# Minibinder mutations against an ImmA/IrrE family metallo-endopeptidase

The target is an ImmA/IrrE family metallo-endopeptidase from Enterococcus diestrammenae.

Target sequence: MDAERLMSQYPELEYKFEPLMPEVQKGLIIDQVVYLNPDQRSEELTCTVAEEISHYLTSSGDITDLKKQEARKQEAKARRFAATMLIKPEDFIEIHKEGLDALWECAAHLEVTEEVLRTAIAEYSRKFPRGLTYGGYVMFFRPNGTISMLQPF

Starting binder: MARPRPSLRFMEFGGDRRKTLEELIAEFEEAVDVMFEQGEIELGPELARELPDGSRKPSELSDEDRRKLAEKVKRYVRRRIEAAQ

Modelled complex:
Amino acid sequence: MDAERLMSQYPELEYKFEPLMPEVQKGLIIDQVVYLNPDQRSEELTCTVAEEISHYLTSSGDITDLKKQEARKQEAKARRFAATMLIKPEDFIEIHKEGLDALWECAAHLEVTEEVLRTAIAEYSRKFPRGLTYGGYVMFFRPNGTISMLQPF
Amino acid sequence: MARPRPSLRFMEFGGDRRKTLEELIAEFEEAVDVMFEQGEIELGPELARELPDGSRKPSELSDEDRRKLAEKVKRYVRRRIEAAQ
């Protein structure tokens, strides 16, 4: 999934690159306008877009009025939501079929950061503590951040 | 003629320690249990013979018969893993 494809799924939002954003600020959403820092790698930009869309989807629209502590909780929730938006069960099957097993290789193939991939694995682990059956595979999302992918028959 | 390719595949990210035979068997047995709990099972021809008479799919079985079938499937999987050593 890349940033353009993701933006096309949410056409009700307006997307603007803002070159004057501070280096530490990667994105911001105000009144259905997503402001994006253009000084980001492609995989970072995709994660930023997903996070801002997730803020839109998971908040009541009061992000600008939230206390800093409440804002951090909303950001964490948005990051978890974004990670599972970007990484679907079929993606784990794809990297398995490609023979990729190092985290950086898998993240590069999926066009996400390693942090996003780790976040997705952790979220799938919380959602499916017994494992997930999908596409003829069983996936165990282990507490140590690894995935066991098995076809028993 | 070549045998059907076994579906015994394993992938692990971030870990590079090789699993012991018993650890590998335990993970596959756990996977069988999960498949039977979640109900989306398609048995191959060899395992379809283990279905009780009159049943066509594991989802049609009573809970007891599903557990018995799962144990048969786990023994089959163990034998395949051991034979691949």
């Amino acid at each position: 999934m890349d940033a353009e494809r993701l933006m096309s799924q949410y056409p009700e939002l307006e997307y603007k690159f803002e070159p004057l954003m501070p280096e530490v600020q990667k994105g911001l959403i105000i009144d259905q306008v997503v402001y994006l820092n253009p000084d980001q790698r492609s995989e970072e930009l995709t994660c930023t877009v997903a996070e801002e869309i997730s803020h839109y989807l998971t908040s009541s629209g009061d992000i600008t009025d939230l206390k800093k502590q409440e804002a951090r909780k909303q950001e964490a929730k948005a990051r978890r939501f974004a990670a599972t938006m970007l990484i679907k069960p079929e993606d784990f099957i794809e990297i398995h079929k490609e023979g990729l097993d190092a985290l950086w290789e898998c993240a590069a193939h999926l066009e996400v950061t390693e942090e996003v991939l780790r976040t997705a694995i952790a979220e799938y682990s919380r959602k499916f503590p017994r494992g997930l059956t999908y596409g003829g595979y069983v996936m165990f999302f282990r507490p140590n951040g690894t995935i066991s992918m098995l076809q028993p028959f | 003629m070549a045998r059907p390719r076994p579906s015994l595949r394993f992938m692990e990210f971030g870990g590079d320690r090789r699993k012991t035979l018993e650890e590998l068997i335990a993970e596959f047995e756990e996977a069988v249990d999960v498949m039977f709990e979640q109900g989306e099972i398609e048995l191959g021809p060899e395992l379809a013979r283990e279905l009780p008479d009159g049943s066509r799919k594991p989802s049609e079985l009573s809970d007891e018969d599903r557990r018995k079938l799962a144990e048969k499937v786990k023994r089959y999987v163990r034998r395949r893993i051991e034979a691949a050593q």

Structures and binding outcomes alike are computer predictions, not measurements.

## F28→I + V32→L

F28→I + V32→L is predicted to be a large regression from the starting design, which remains the baseline. Binder F28 originally rests on target L150 and P152, and binder V32 shares that proline. The variant cannot be placed reliably, suggesting that shape matters here as well as hydrophobicity.

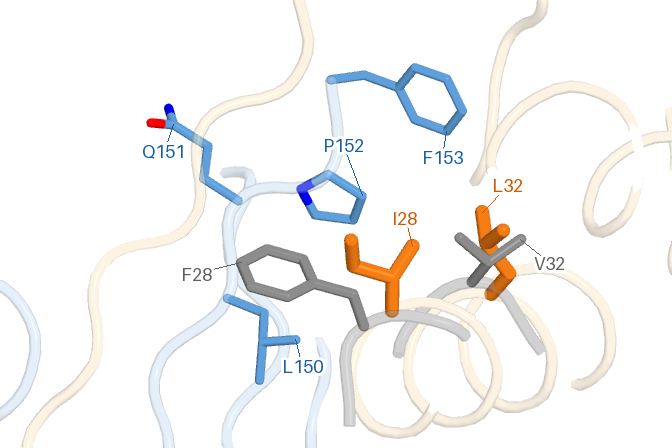
F28→I + V32→L near target L150 and P152, with old side chains gray, new ones orange and target residues blue. These views use one predicted model apiece and draw its polar contacts as dashes; the text follows the consensus of the predictions, so the two can differ.

## L8→G + F10→Y

L8→G + F10→Y is a probable improvement in modelled binding and becomes the baseline. Binder position 8 trades packing against target P152 for a backbone hydrogen bond to H96, while the ring at 10 moves from target S148 to L150. Binder F13 and G14 gain backbone hydrogen bonds with target I147 and D101, respectively. Glycine's flexibility may let the adjoining strand settle better, although neither mutation is tested alone.

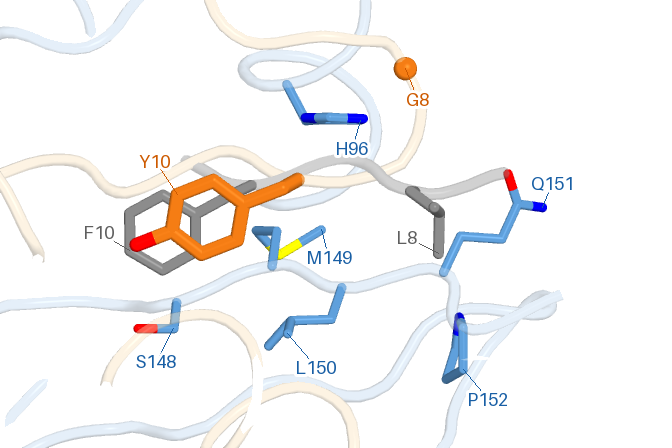
L8→G + F10→Y beside target H96, S148, L150 and P152.

## Y10→F + M11→E

With Y10→F + M11→E, the binder is expected to be poorer than the baseline. The pose shifts: binder F10 enters the hydrophobic pocket around target I95, C106 and I147, previously occupied by binder F13. E11 only grazes target T146, losing methionine's packing around H96 and its backbone bond with M149. A charge at 11 may unsettle the strand's alignment.

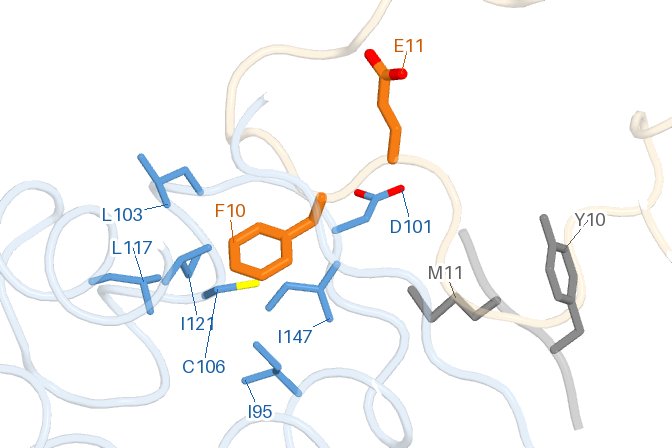
Y10→F + M11→E near target I95, C106 and I147, with the old binder overlaid on the new pose.

## G8→I + M11→E + F28→I

Introduced into the baseline, G8→I + M11→E + F28→I produces a large loss in predicted binding. Binder I8 loses the bond to target H96, and I28 holds target L150 but not P152. E11 keeps target H96 and M149 but leaves G99, L100 and D101, possibly repelled by the aspartate. Any of these losses could contribute.

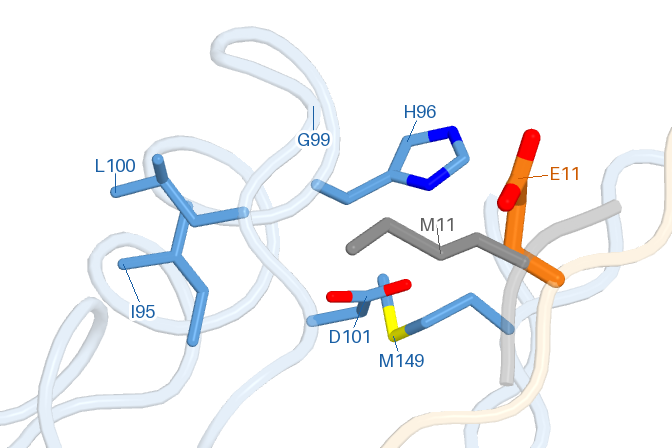
M11→E among target H96, L100, D101 and M149.

## P6→D + F13→L + E27→L

Applied to the baseline, P6→D + F13→L + E27→L favors predicted binding, and all three mutations carry forward. Binder L27 gives up a salt bridge to target R142 and a hydrogen bond to S148 to lie against F140 and L150, a nonpolar patch that plausibly suits leucine. Binder L13 keeps its backbone bond with target I147 and exchanges I95 and M149 for L103 and C106. Position 6 has no lasting contact before or after.

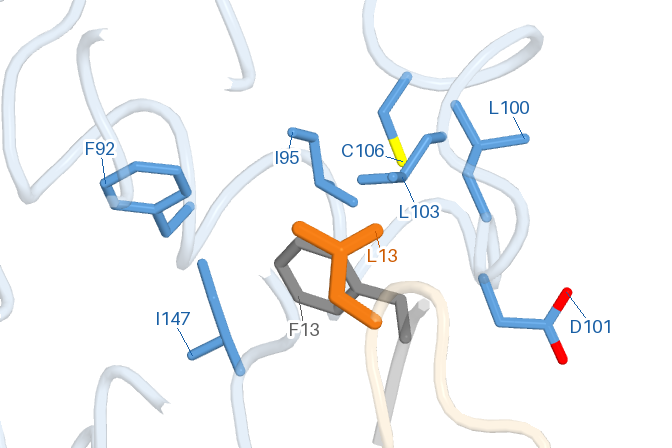
F13→L among target I95, D101, L103, C106 and I147.

## E30→L + A31→E

E30→L + A31→E is computed to be a severe regression from the baseline, leaving no dependable pose. Both original residues touch target F140, and the alanine also meets V138. Forcing a larger, charged glutamate against that hydrophobic surface is a plausible cause.

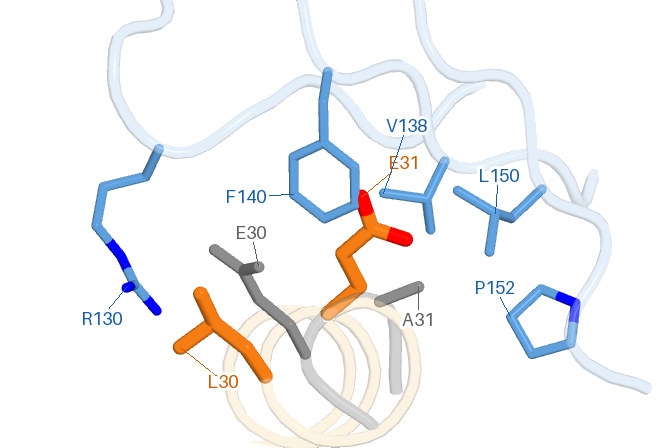
E30→L + A31→E, overlaid on the earlier pose, near target V138 and F140.

## S7→A + I41→V + G44→P

S7→A + I41→V + G44→P is a probable wash in the predictions, so the baseline stands. Binder V41 retains isoleucine's contact with target F153, P44 joins it, and position 7 stays uninvolved. The added packing around this ring brings no evident net benefit.

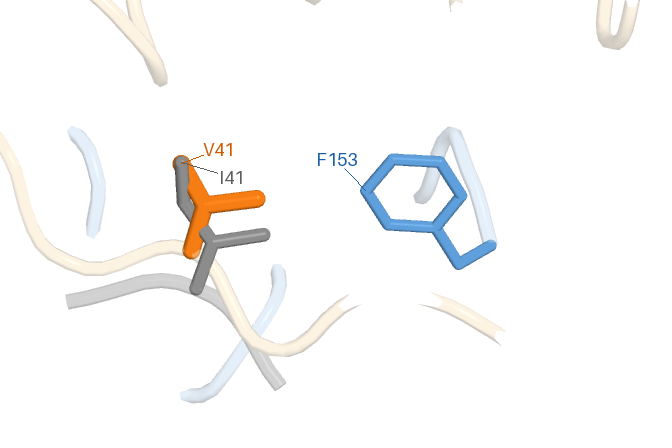
I41→V beside target F153.

## M11→F + E42→P

With M11→F + E42→P, predicted binding is on par with the baseline, and neither mutation is kept. Binder F11 preserves contact with target H96 and the backbone bond with M149, suggesting that another large hydrophobic residue can serve here. Binder P42 sits more closely against target F153, while binder R9 loses that contact.

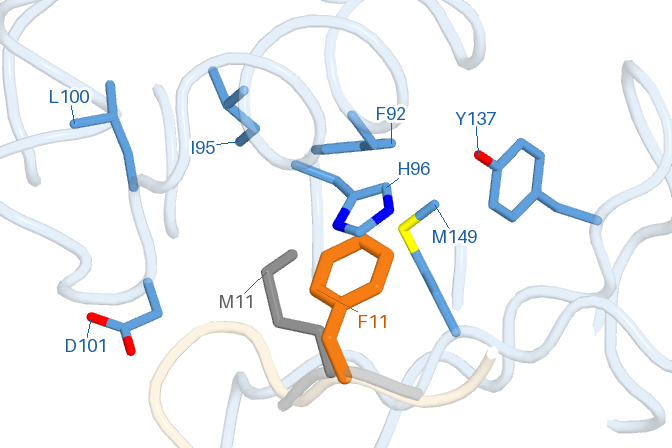
M11→F near target H96, D101 and M149.

## S7→A + R9→F + Y10→F

S7→A + R9→F + Y10→F produces a steep loss in modelled binding. Binder F9 keeps the backbone pairing with target Q151 but turns to H96, giving up arginine's additional hydrogen bond to Q151 and its packing on Q151 and F153. Binder F10 still meets target L150 and A7 remains uninvolved, making position 9 the leading suspect.

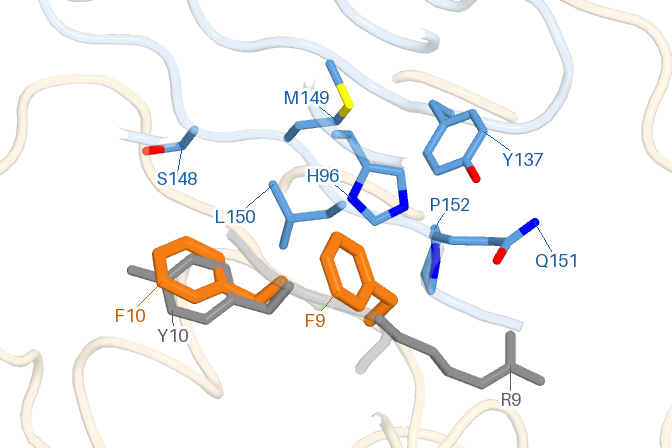
R9→F + Y10→F beside target H96, L150 and Q151.

## A31→E + I41→F

A31→E + I41→F strongly disfavors predicted binding. The binder adopts a different pose in which neither new residue engages steadily: position 31 leaves target V138 and F140, and 41 leaves target F153. This second setback involving E31 supports a need for a small, nonpolar residue there, without isolating it.

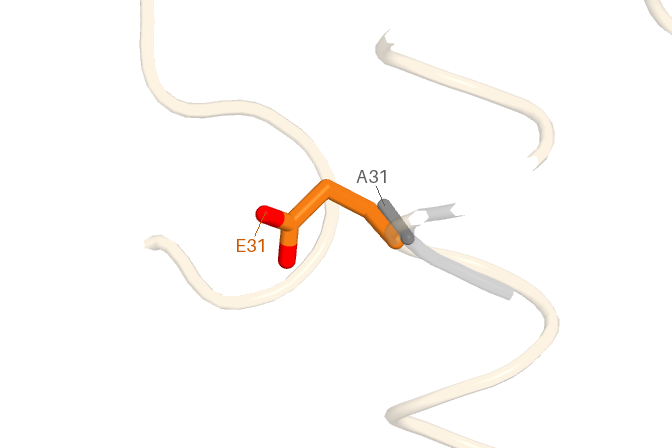
A31→E with the old binder overlaid on the new pose and no target residue near enough to draw.

## Q38→G + V73→L

Q38→G + V73→L is a predicted regression from the baseline. Binder Q38 hydrogen-bonds to the backbones of target G131 and T133 and to the threonine side chain. Glycine loses all of this and may also loosen the helix. Binder L73 keeps valine's contact with target F153, so losing the glutamine is the likelier cause.

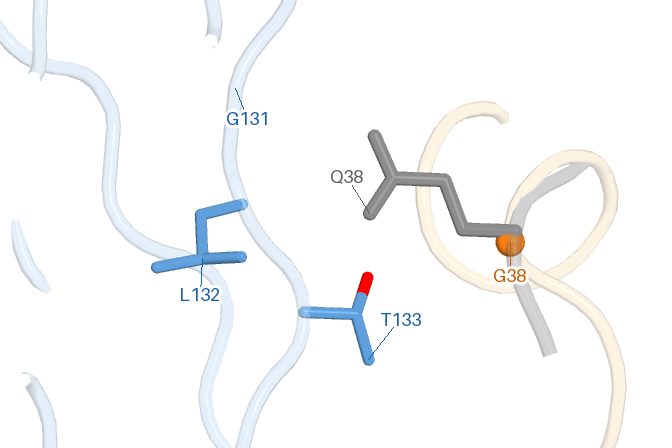
Q38→G beside target G131, L132 and T133.

## L13→Y + L27→R

L13→Y + L27→R is a probable major impairment of computed binding. Binder Y13 remains among the pocket residues but loses its backbone bond with target I147. Binder R27 abandons target F140 and L150 and approaches R142, bringing two positive charges together. Repulsion and poorer strand pairing may both contribute.

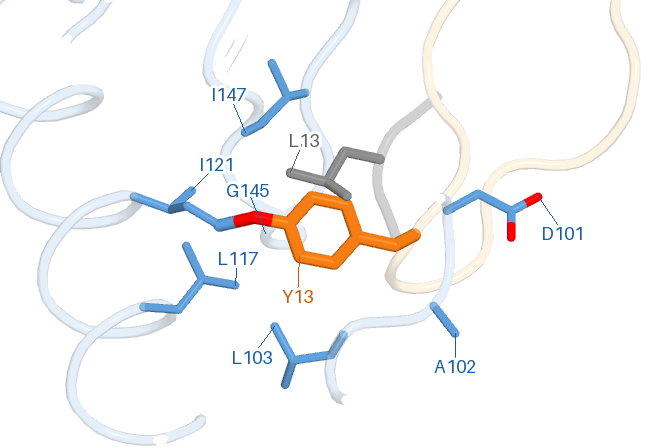
L13→Y among target D101, A102, L103, I121 and I147.

## R9→F + E42→P + E71→A

With R9→F + E42→P + E71→A, the binder is expected to be far poorer than the baseline. Binder F9 again turns to target H96, losing F153 and the extra bond to Q151. Binder P42 meets target F153, as it does in an earlier neutral variant, and position 71 has no stable contact. The evidence again points to the missing arginine.

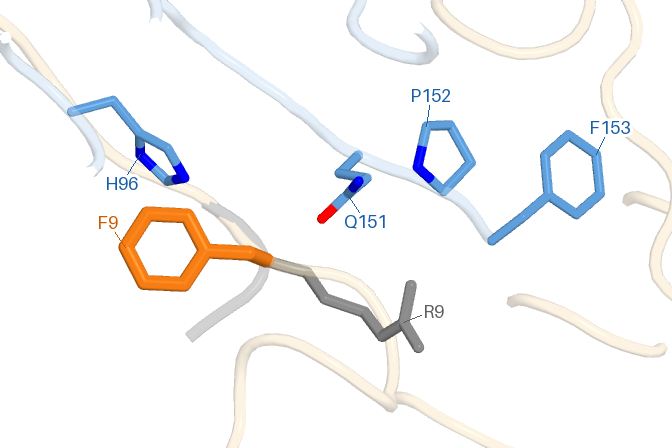
R9→F near target H96, Q151 and F153.

## L27→Y + Q38→V

Introduced into the baseline, L27→Y + Q38→V produces a loss in predicted binding. Binder Y27 leans on target R142 instead of F140 and L150. Binder V38 merely brushes target T133, and its nonpolar side chain cannot replace glutamine's hydrogen bonds.

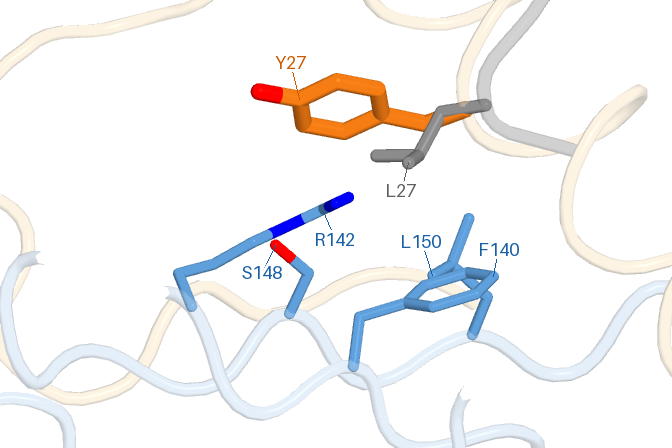
L27→Y beside target F140, R142 and L150.

## Y10→N + R80→E

Y10→N + R80→E heavily disfavors modelled binding. Binder N10 still reaches target L150 but offers less nonpolar surface, and neighboring R9 loses its packing on target Q151 and F153. Binder R80 donates a hydrogen bond to the backbone of target P152, which glutamate cannot reproduce. The two effects cannot be separated.

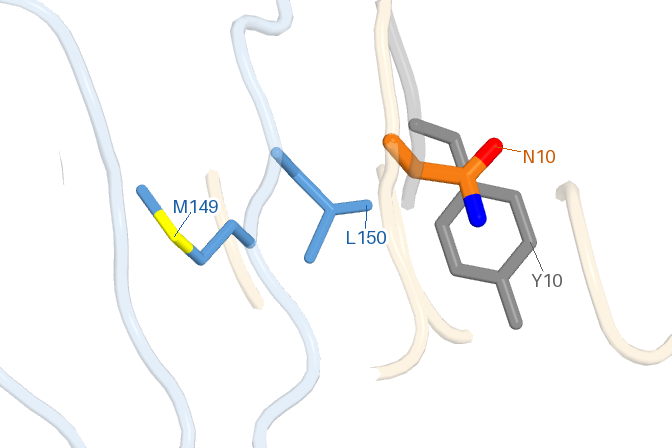
Y10→N beside target M149 and L150.

## E12→D + V34→I + L43→F

E12→D + V34→I + L43→F is a computed regression from the baseline. The binder's shorter D12 keeps a hydrogen bond to target S148 but no longer packs there. Binder I34 exchanges target V138 for R130 while retaining F140, and binder F43 loses target F153. These conservative changes may add up to a looser fit.

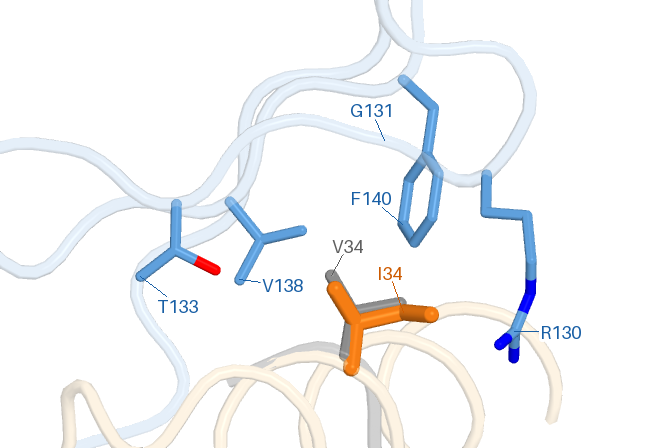
V34→I near target R130, V138 and F140.

## R9→W + L27→F

R9→W + L27→F is a probable severe impairment of predicted binding. The original residues engage target Q151 and F153, and target F140 and L150, respectively. With no trustworthy pose, new contacts cannot explain the result, though it agrees with the other aromatic replacements of binder R9.

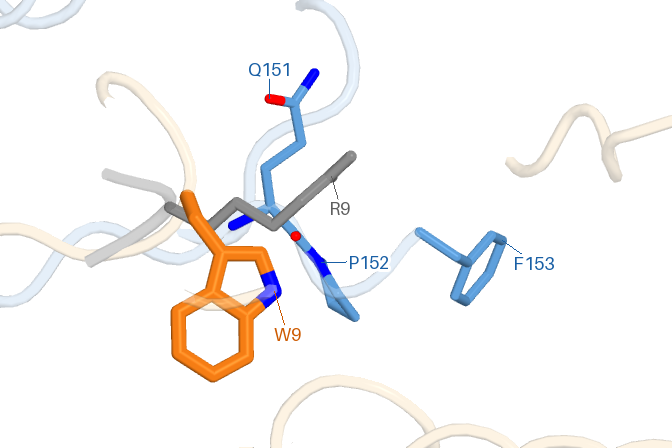
R9→W near target Q151, P152 and F153.

## E12→M + L13→T

With E12→M + L13→T, the binder is predicted to be much poorer than the baseline, and its placement is uncertain. Methionine presumably forfeits glutamate's hydrogen bond to target S148, while threonine may be too small and polar for the pocket at target L103, C106 and I147.

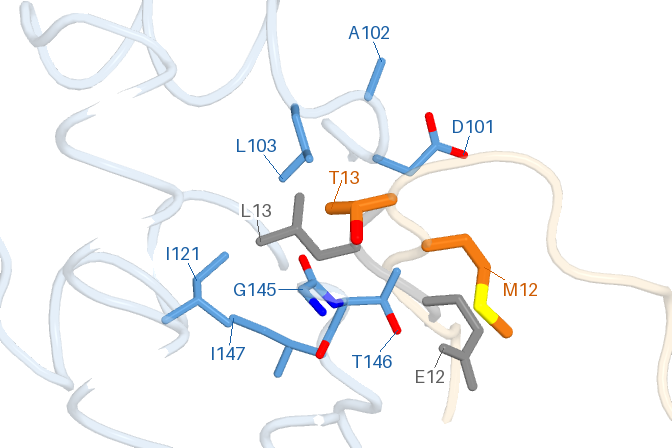
E12→M + L13→T, overlaid on the earlier pose, near target L103, T146 and I147.

## The resulting design

The best design carries P6→D + L8→G + F10→Y + F13→L + E27→L. Its interface is modelled with confidence, and its predicted binding is far better than the starting binder's.

Final binder: MARPRDSGRYMELGGDRRKTLEELIALFEEAVDVMFEQGEIELGPELARELPDGSRKPSELSDEDRRKLAEKVKRYVRRRIEAAQ

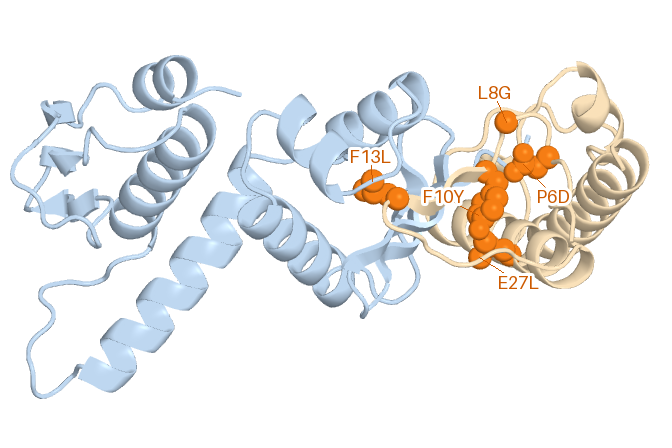
The final complex, with the target pale blue, the binder pale orange and side chains that differ from the start as orange spheres.

## What this target wants from a binder

The predictions favor a binder whose residues 9 to 14 form backbone bonds with target Q151, M149, I147 and D101. Because mutations come in groups, individual preferences are inferences. Along this stretch they point to glycine at 8, arginine at 9, tyrosine at 10, methionine or phenylalanine at 11, glutamate at 12 to reach target S148, and leucine at 13 for the pocket.

On the binder's first helix, they favor nonpolar L27, F28, A31, V32, V34 and M35 covering target V138, F140, L150 and P152. Polar anchors complete the fit: binder E37 pairs with target R130, Q38 bonds to target G131 and T133, and the more distant R80 bonds to target P152. Aliphatic residues at binder 41, 43, 47 and 73 surround target F153.

The predictions argue against aromatics at binder position 9, glutamate at 11 or 31, polar residues at 13, arginine or aromatics at 27, isoleucine at 28, and removing the hydrogen-bonding side chains at 38 and 80.